The target was a cupin superfamily protein.

Target sequence: MTADEIIKKLELMPHPEGGYYRETFRDDEGARGSCTAIYYLLKAGEKSHWHRVDGIEIWHWYGGAPLELHISLDEKKVDTLTLGNDIFKGEQPQGVVPKDAWQAANSCGEWTLVGCTVSPAFQFEGFEMALPDWQPKG

Starting sequence of the 65-residue minibinder: LEELYKILEKIYMSLRKEVFDSIREYYKNKDRSIDSPLYKRIMEKMEIMREIRKILKEISRELRQ

Predicted complex (target, then binder):
């Protein structure tokens, strides 16, 4: 199973800031919905560039290679979680990114498929992508 | 050179918003096709975004020298 087969089957679109995605759920009740969910795929060499959102984001590993999820709360220290299903070797299937924390990610192999949920619902106004070459200075 | 960086950054962010809006429109159609004019326009804009990011990276490197 290749990344391109998954992208076609799940109807993923290139994400403007890296990888491939499709929004699969959006609660649109009230002024801001309670949750959104996407499928998200990273190929070898692709990155989810440093960004932050004004909600809690949970990454759910679904398949492929492990994924490194990098989190920085203070723009200095980076904590890295390895997302995957080998729970006996230090991988975890879920990673939680607190509200307003900087986050980035990369696949450890040919591809990784995850789900990402954001609560409250993702909106462009609450999304900040770091400039190119920016990274935490720790 | 810093003023050029700020101009390109603003263009990049505007283009990014436009692309996100177009992607949402694309998924509202039941008969979604990668051959559609909308899909092709999204891909073209993403390529422009990639080129702008390359330029921003180079300017940033020059400003650090």

All structures and binding outcomes described here were predicted by computation, and none was measured experimentally.

The first mutant, R16M, replaced an arginine in the binder's first helix. The starting design could not be placed reliably on the target, so Arg16 had no identifiable partners. The change was predicted to stabilize the complex greatly, and the mutant became the working design. Met16 lay against the target's Phe124 and Phe127, which suggested that a flexible, nonpolar side chain suited these aromatic rings better than a charged one.

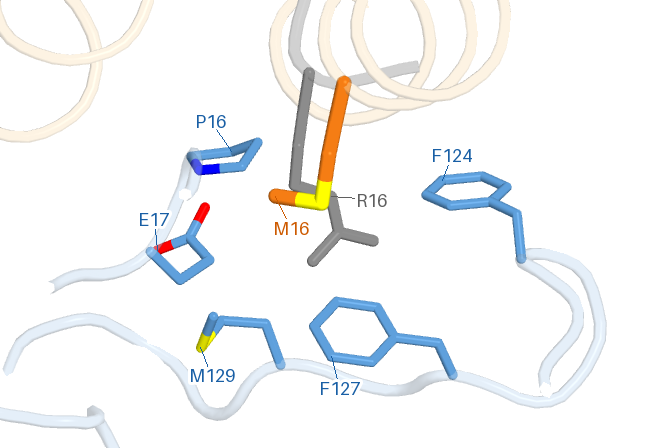
R16M near the target's Phe124, Phe127 and Met129, with the old side chain in gray, the new one in orange and target residues in blue. Dashes in these pictures mark polar contacts in a single prediction; a bond that most other predictions lack is treated as absent in the text.

One helical turn further along, F20W enlarged a ring that rested on the target's His15, Pro16 and Phe124. Predicted stability was essentially unchanged, and Phe20 was kept. The tryptophan held on to Phe124 but exchanged the other partners for Phe122, while the binder's Arg53 gained packing and a hydrogen bond with the target's His49. Gains and losses may have cancelled.

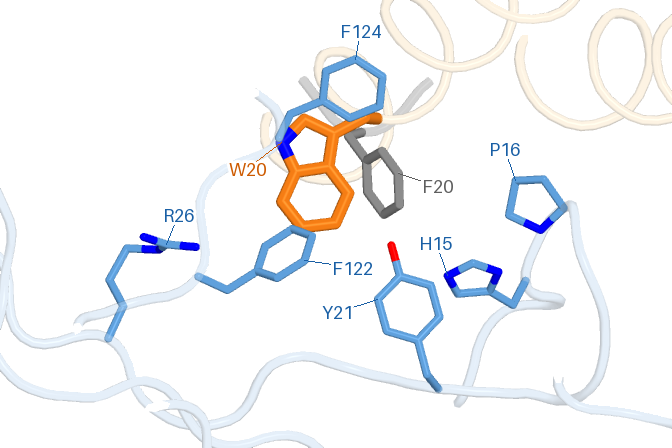
F20W among the target's His15, Pro16, Phe122 and Phe124.

K17A shortened a first-helix lysine that leaned on the target's Phe124. This was predicted to destabilize the complex severely, and the change was discarded. The mutant had no dependable binding pose. A lysine's methylene groups can cover an aromatic ring, and alanine was probably too short to do so.

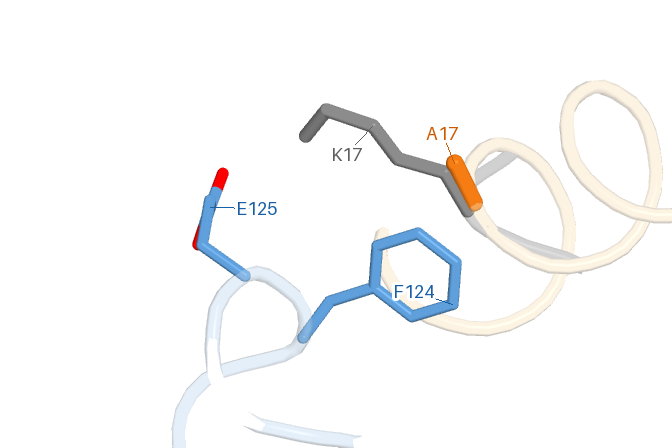
K17A laid onto the working design's pose, beside the target's Phe124 and Glu125.

Ile23, also in the first helix, touched the target's Met13 and Tyr21. Trimming it by one carbon, in I23V, was predicted to stabilize the complex, and the change was carried forward. Val23 remained on Met13 but no longer reached Tyr21. A lost contact did not itself explain the gain, although the smaller side chain may have let the helix settle more comfortably.

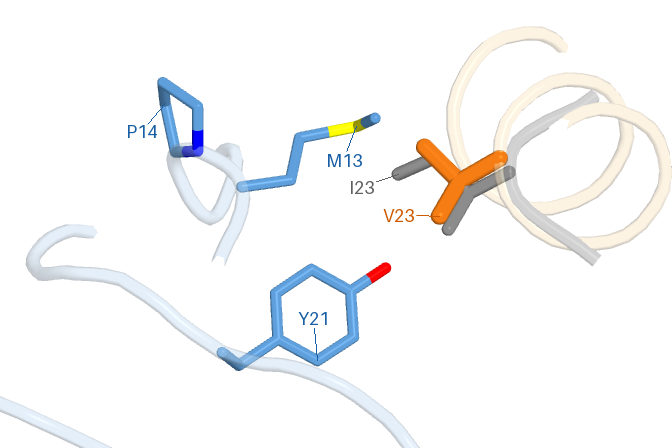
I23V with the target's Met13, Pro14 and Tyr21.

In the second helix, K57V replaced a lysine that lay against the target's Asp133. The mutant was predicted to be about as stable in complex as the working design and was not adopted. Val57 rested on the target's Pro132 instead, apparently trading one peripheral contact for another of similar worth.

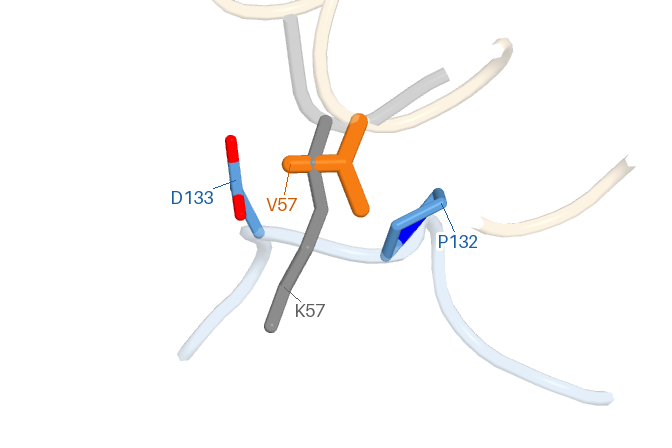
K57V beside the target's Pro132 and Asp133.

Arg32, in the loop between the binder's helices, formed a salt bridge with the target's Glu11 while lying near the like charge of the target's Arg22. Reversing its charge with R32D was predicted to destabilize the complex strongly, so the arginine stayed. Asp32 made no lasting contact with the target, and a new contact between the binder's Tyr12 and the target's Met129 did not compensate. A short, acidic side chain was probably a poor neighbour for Glu11.

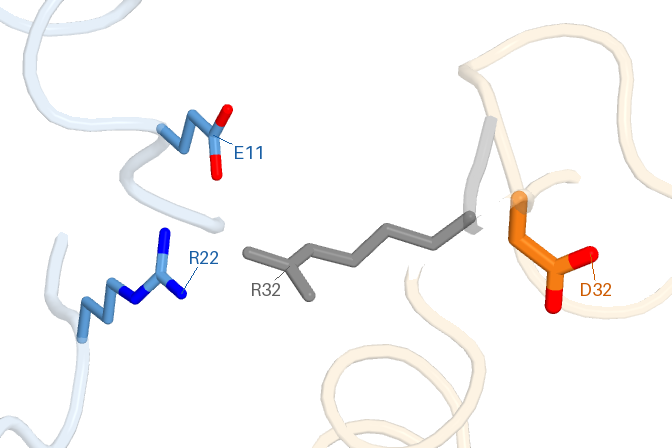
R32D with the target's Glu11 and Arg22.

Y12F removed the hydroxyl from a first-helix tyrosine that only grazed the target's Pro16. The predicted stability of the complex hardly moved, and Tyr12 was retained. The phenylalanine settled against the target's Met129 without evident benefit, and the hydroxyl appeared to matter little.

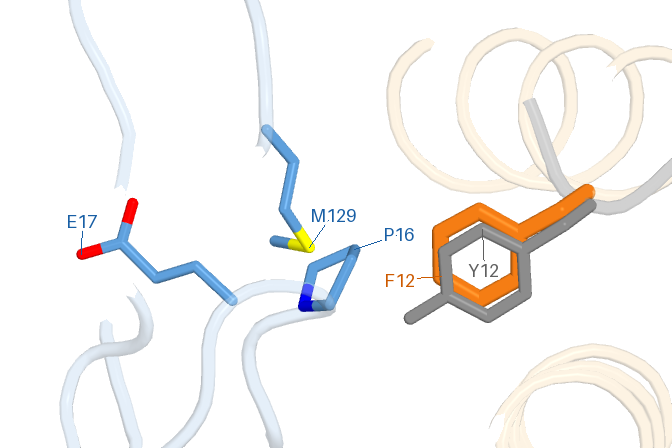
Y12F near the target's Pro16, Glu17 and Met129.

R32W put a large aromatic group in place of the loop arginine that paired with the target's Glu11 near Arg22. A large destabilization of the complex was predicted, and the mutant was rejected. It could not be positioned on the target with any certainty, leaving no contacts to interpret. The rigid indole may have been too bulky for this site.

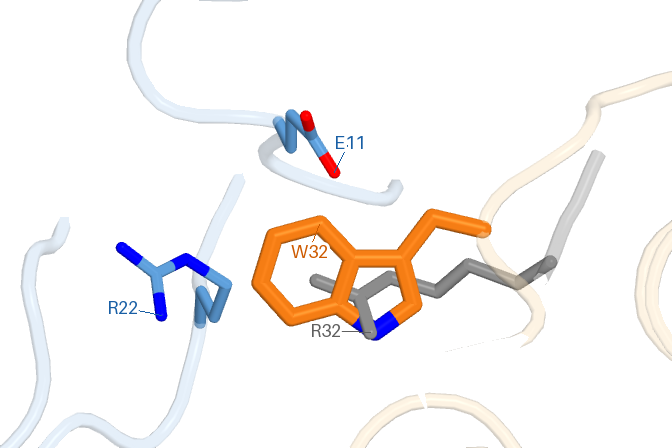
R32W in relation to the target's Glu11 and Arg22.

In the working design, the binder's Met16 touched the target's Pro16, Phe124, Phe127 and Met129. M16L was predicted neither to stabilize nor to destabilize the complex appreciably, and methionine remained. Leucine preserved all of these contacts except that with Met129, and the salt bridge from the binder's Arg64 to the target's Asp133 also lapsed. Nonpolar coverage of the proline and the aromatic rings thus seemed to be the main requirement.

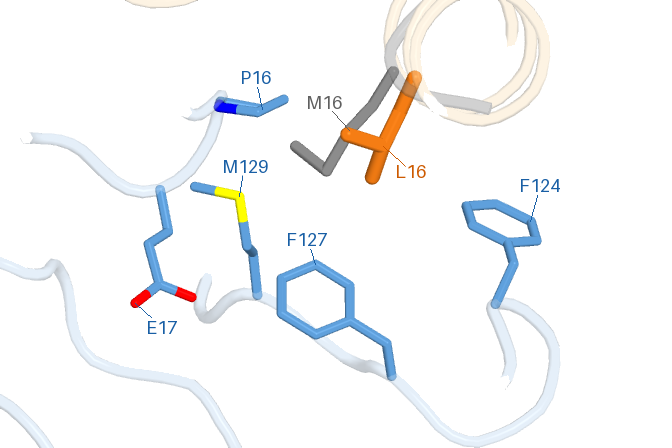
M16L against the target's Pro16, Phe124, Phe127 and Met129.

I42F introduced an aromatic ring at a second-helix position that contacted the target's Met13. The change was predicted to destabilize the complex markedly and was dropped. Phe42 reached the target's Pro14 as well as Met13, and the binder's Tyr12 met the target's Met129, but the binder's Met43 lost its hold on Met13. The ring may have crowded an already well-fitted group of side chains.

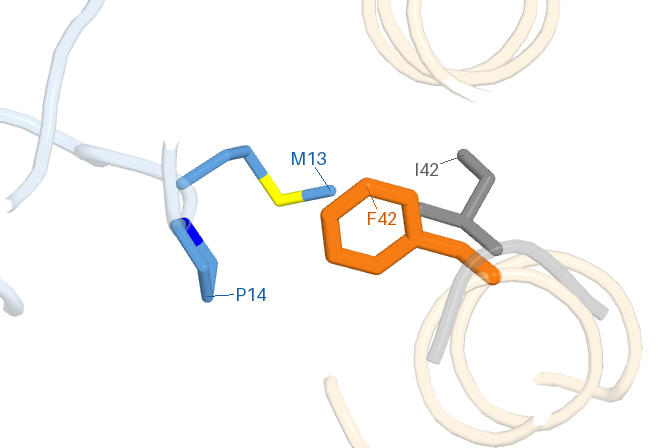
I42F beside the target's Met13 and Pro14.

The double mutant E9H+R53W altered both helices, where Glu9 had touched the target's Leu131 and Arg53 the target's Pro132. Together the changes were predicted to stabilize the complex, and both entered the working design. His9 stayed on Leu131, while Trp53 spanned the target's His49, Met129 and Pro132. The binder's Tyr12 also gained contact with Met129, and its Lys57 with Pro132. Broader coverage of this largely nonpolar stretch was a plausible cause, as was removing an acid from beside Leu131, but neither change was tested alone.

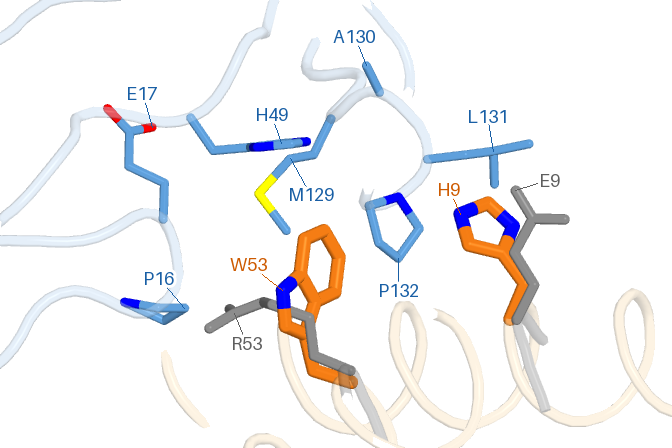
E9H+R53W with the target's His49, Met129, Leu131 and Pro132.

M16E placed a negative charge where the binder's methionine met the target's Pro16, Phe124, Phe127 and Met129. It was predicted to destabilize the complex and was not kept. Glu16 retained only Pro16 and Phe124, and the binder's Met13 came away from Phe124. Taken with the arginine, methionine and leucine results, this suggested that the patch disfavored charge of either sign, presumably because a charged group would shed water there without finding a partner.

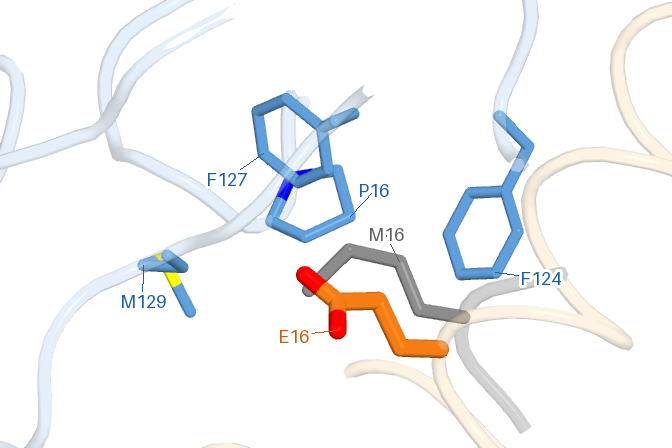
M16E among the target's Pro16, Phe124, Phe127 and Met129.

Ser60, in the second helix, was hydrogen-bonded to the target's Asp133. With S60A, the complex was predicted to remain about as stable as before, and the working design stood. Alanine simply rested against Asp133, which accepted a hydrogen bond from the binder's Tyr5 instead. The serine's bond was therefore probably replaceable or of little value.

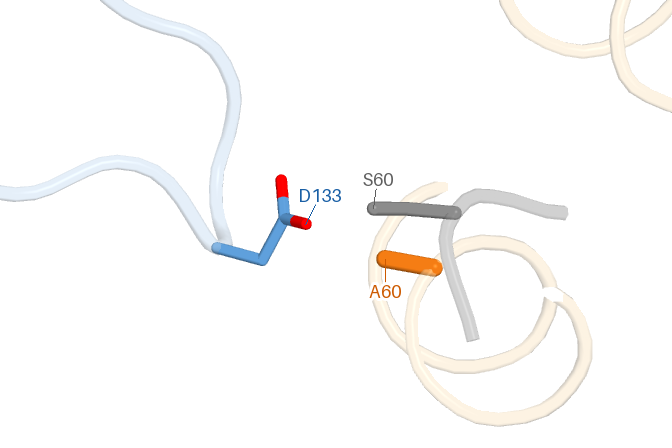
S60A next to the target's Asp133.

K57V was then tried in the updated working design, in which Lys57 lay on the target's Pro132. It was predicted to have no real effect on stability, and lysine was again retained. Valine kept the Pro132 contact, and the binder's Ser60 packed against the target's Asp133. Either side chain seemed able to supply the small hydrocarbon surface that met the proline.

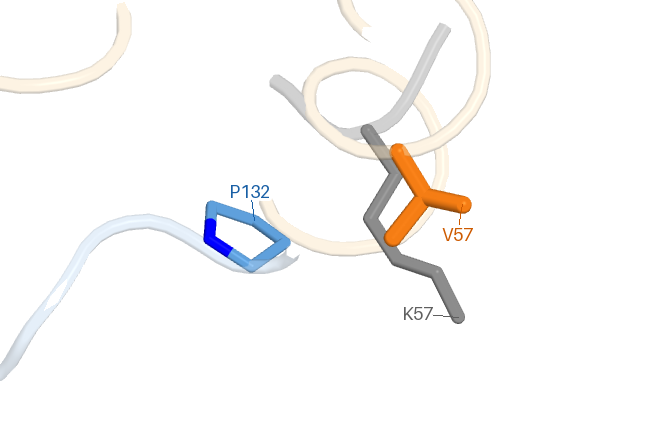
K57V against the target's Pro132.

R32L substituted an aliphatic residue for the loop arginine, still bridged to the target's Glu11 and close to Arg22. The predicted stability was comparable to that of the working design, which was left as it was. Leu32 packed against Glu11, so the salt bridge appeared dispensable, perhaps because the repulsion from Arg22 vanished with it. The earlier losses with aspartate and tryptophan were thus more plausibly due to unsuitable charge or shape than to the missing bridge alone.

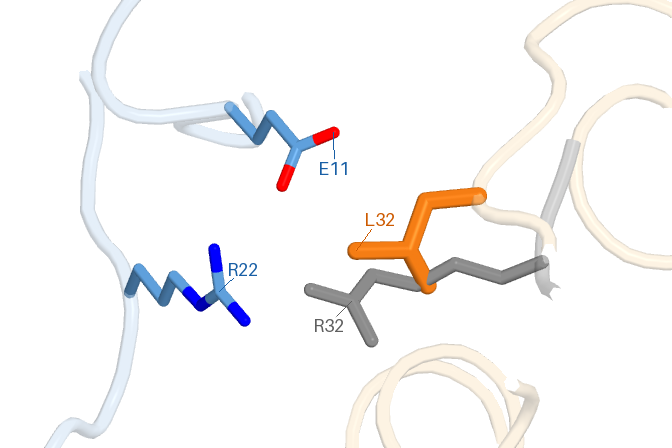
R32L near the target's Glu11 and Arg22.

Near the end of the first helix, Tyr27 donated a hydrogen bond to the backbone of the target's Glu11 and lay against the target's Met13 and Arg22. Y27W was predicted to destabilize the complex, and the tyrosine was preserved. Tryptophan touched the same residues but made no hydrogen bond. Extra ring surface apparently could not substitute for a well-placed hydroxyl.

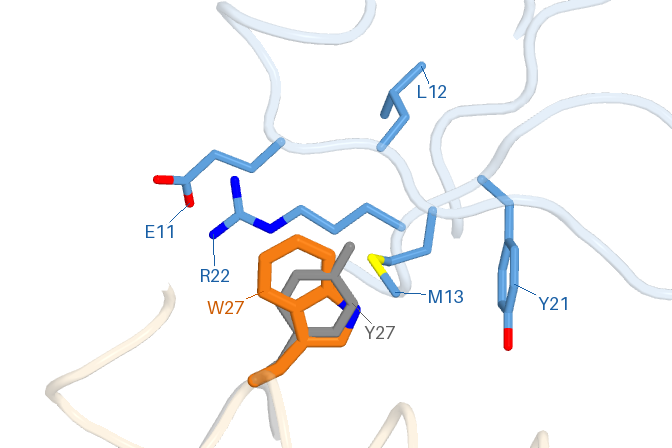
Y27W with the target's Glu11, Met13 and Arg22.

Y12T+I42L combined changes to the binder's Tyr12, by then resting on the target's Met129, and to Ile42, which touched the target's Met13. The pair was predicted to destabilize the complex substantially, and neither was carried forward. Thr12 had no persistent partner, whereas Leu42 stayed on Met13. New contacts from the binder's Trp53 to the target's Leu131, and from Ser60 to Asp133, did not offset the loss. Removal of the ring at position 12 may have been responsible, but position 42 had already proved sensitive to substitution, and the effects could not be separated.

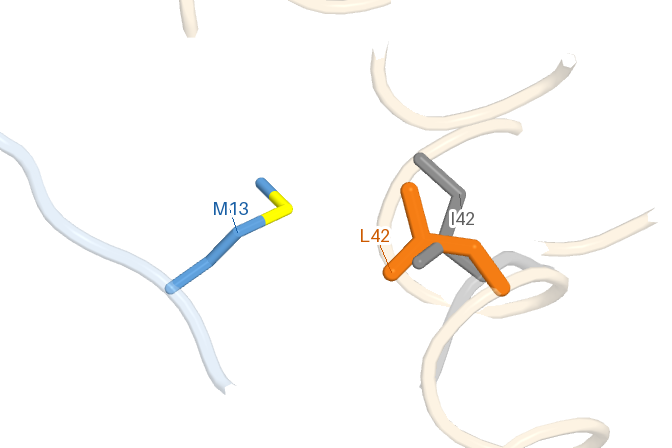
The I42L change of the double mutant, beside the target's Met13.

Arg64, at the far end of the second helix, formed a salt bridge with the target's Asp133. The conservative change R64K left the predicted stability much the same and was not adopted. Lys64 only brushed Asp133, suggesting that this ion pair, probably exposed to water, contributed little.

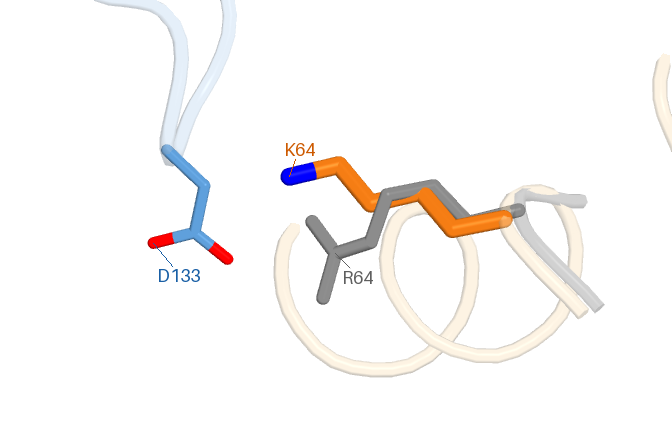
R64K near the target's Asp133.

M13V shortened the binder's own Met13, a first-helix residue that touched the target's Phe124 and Phe127. The change was predicted to stabilize the complex and was incorporated into the working design. Val13 kept only the Phe124 contact, while the binder's Phe20 gained Phe127 and its Met16 lost the target's Met129. The compact valine may have allowed its neighbours to fit more closely around the aromatic rings, although the contacts alone did not establish this.

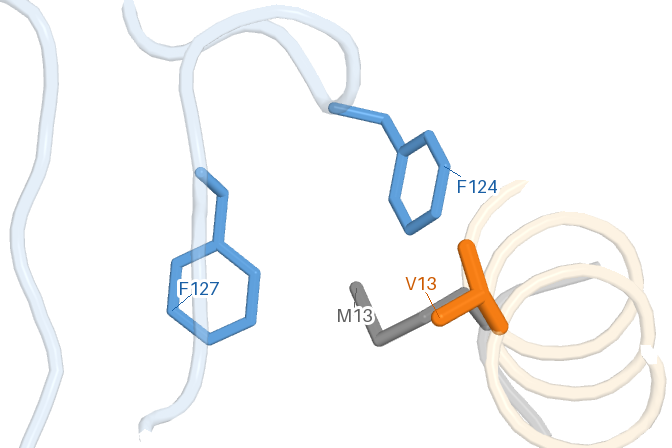
M13V against the target's Phe124 and Phe127.

The best design overall was therefore R16M+I23V+E9H+R53W+M13V. It was predicted to form a far more stable complex than the starting design, with a confidently modelled interface.

Final sequence: LEELYKILHKIYVSLMKEVFDSVREYYKNKDRSIDSPLYKRIMEKMEIMREIWKILKEISRELRQ

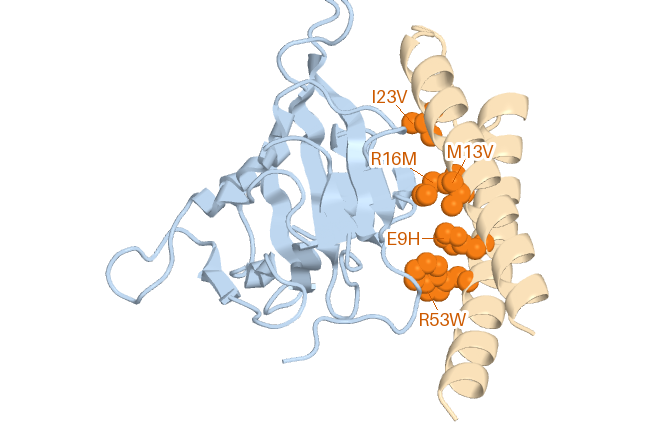
The whole final complex, with the target in pale blue, the binder in pale orange and the side chains that differ from the start as orange spheres.

Taken together, the predictions favored a binder that covered the target's nonpolar surface with side chains of fitting size. At the patch formed by the target's Pro16, Phe124 and Phe127, they favored methionine or leucine at binder position 16, a compact valine at 13, the long chain of lysine at 17 and an aromatic ring at 20. The target's Met13 was surrounded by the binder's Val23, Tyr26, Tyr27, Tyr39, Ile42 and Met43, where the preferred residues were valine at 23, isoleucine at 42 and, at 27, a tyrosine able to bond to the backbone of the target's Glu11. Along the target's Met129, Leu131 and Pro132, the predictions favored His9 and Trp53 as a pair and accepted either tyrosine or phenylalanine at binder position 12.

The predictions were largely indifferent to the changes tried at binder positions 57, 60 and 64, around the target's Pro132 and Asp133, and accepted arginine or leucine at 32. They disfavored charge at position 16, truncation at 17, aspartate or tryptophan at 32, larger aromatic side chains at 27 and 42, and the combination of Thr12 with Leu42.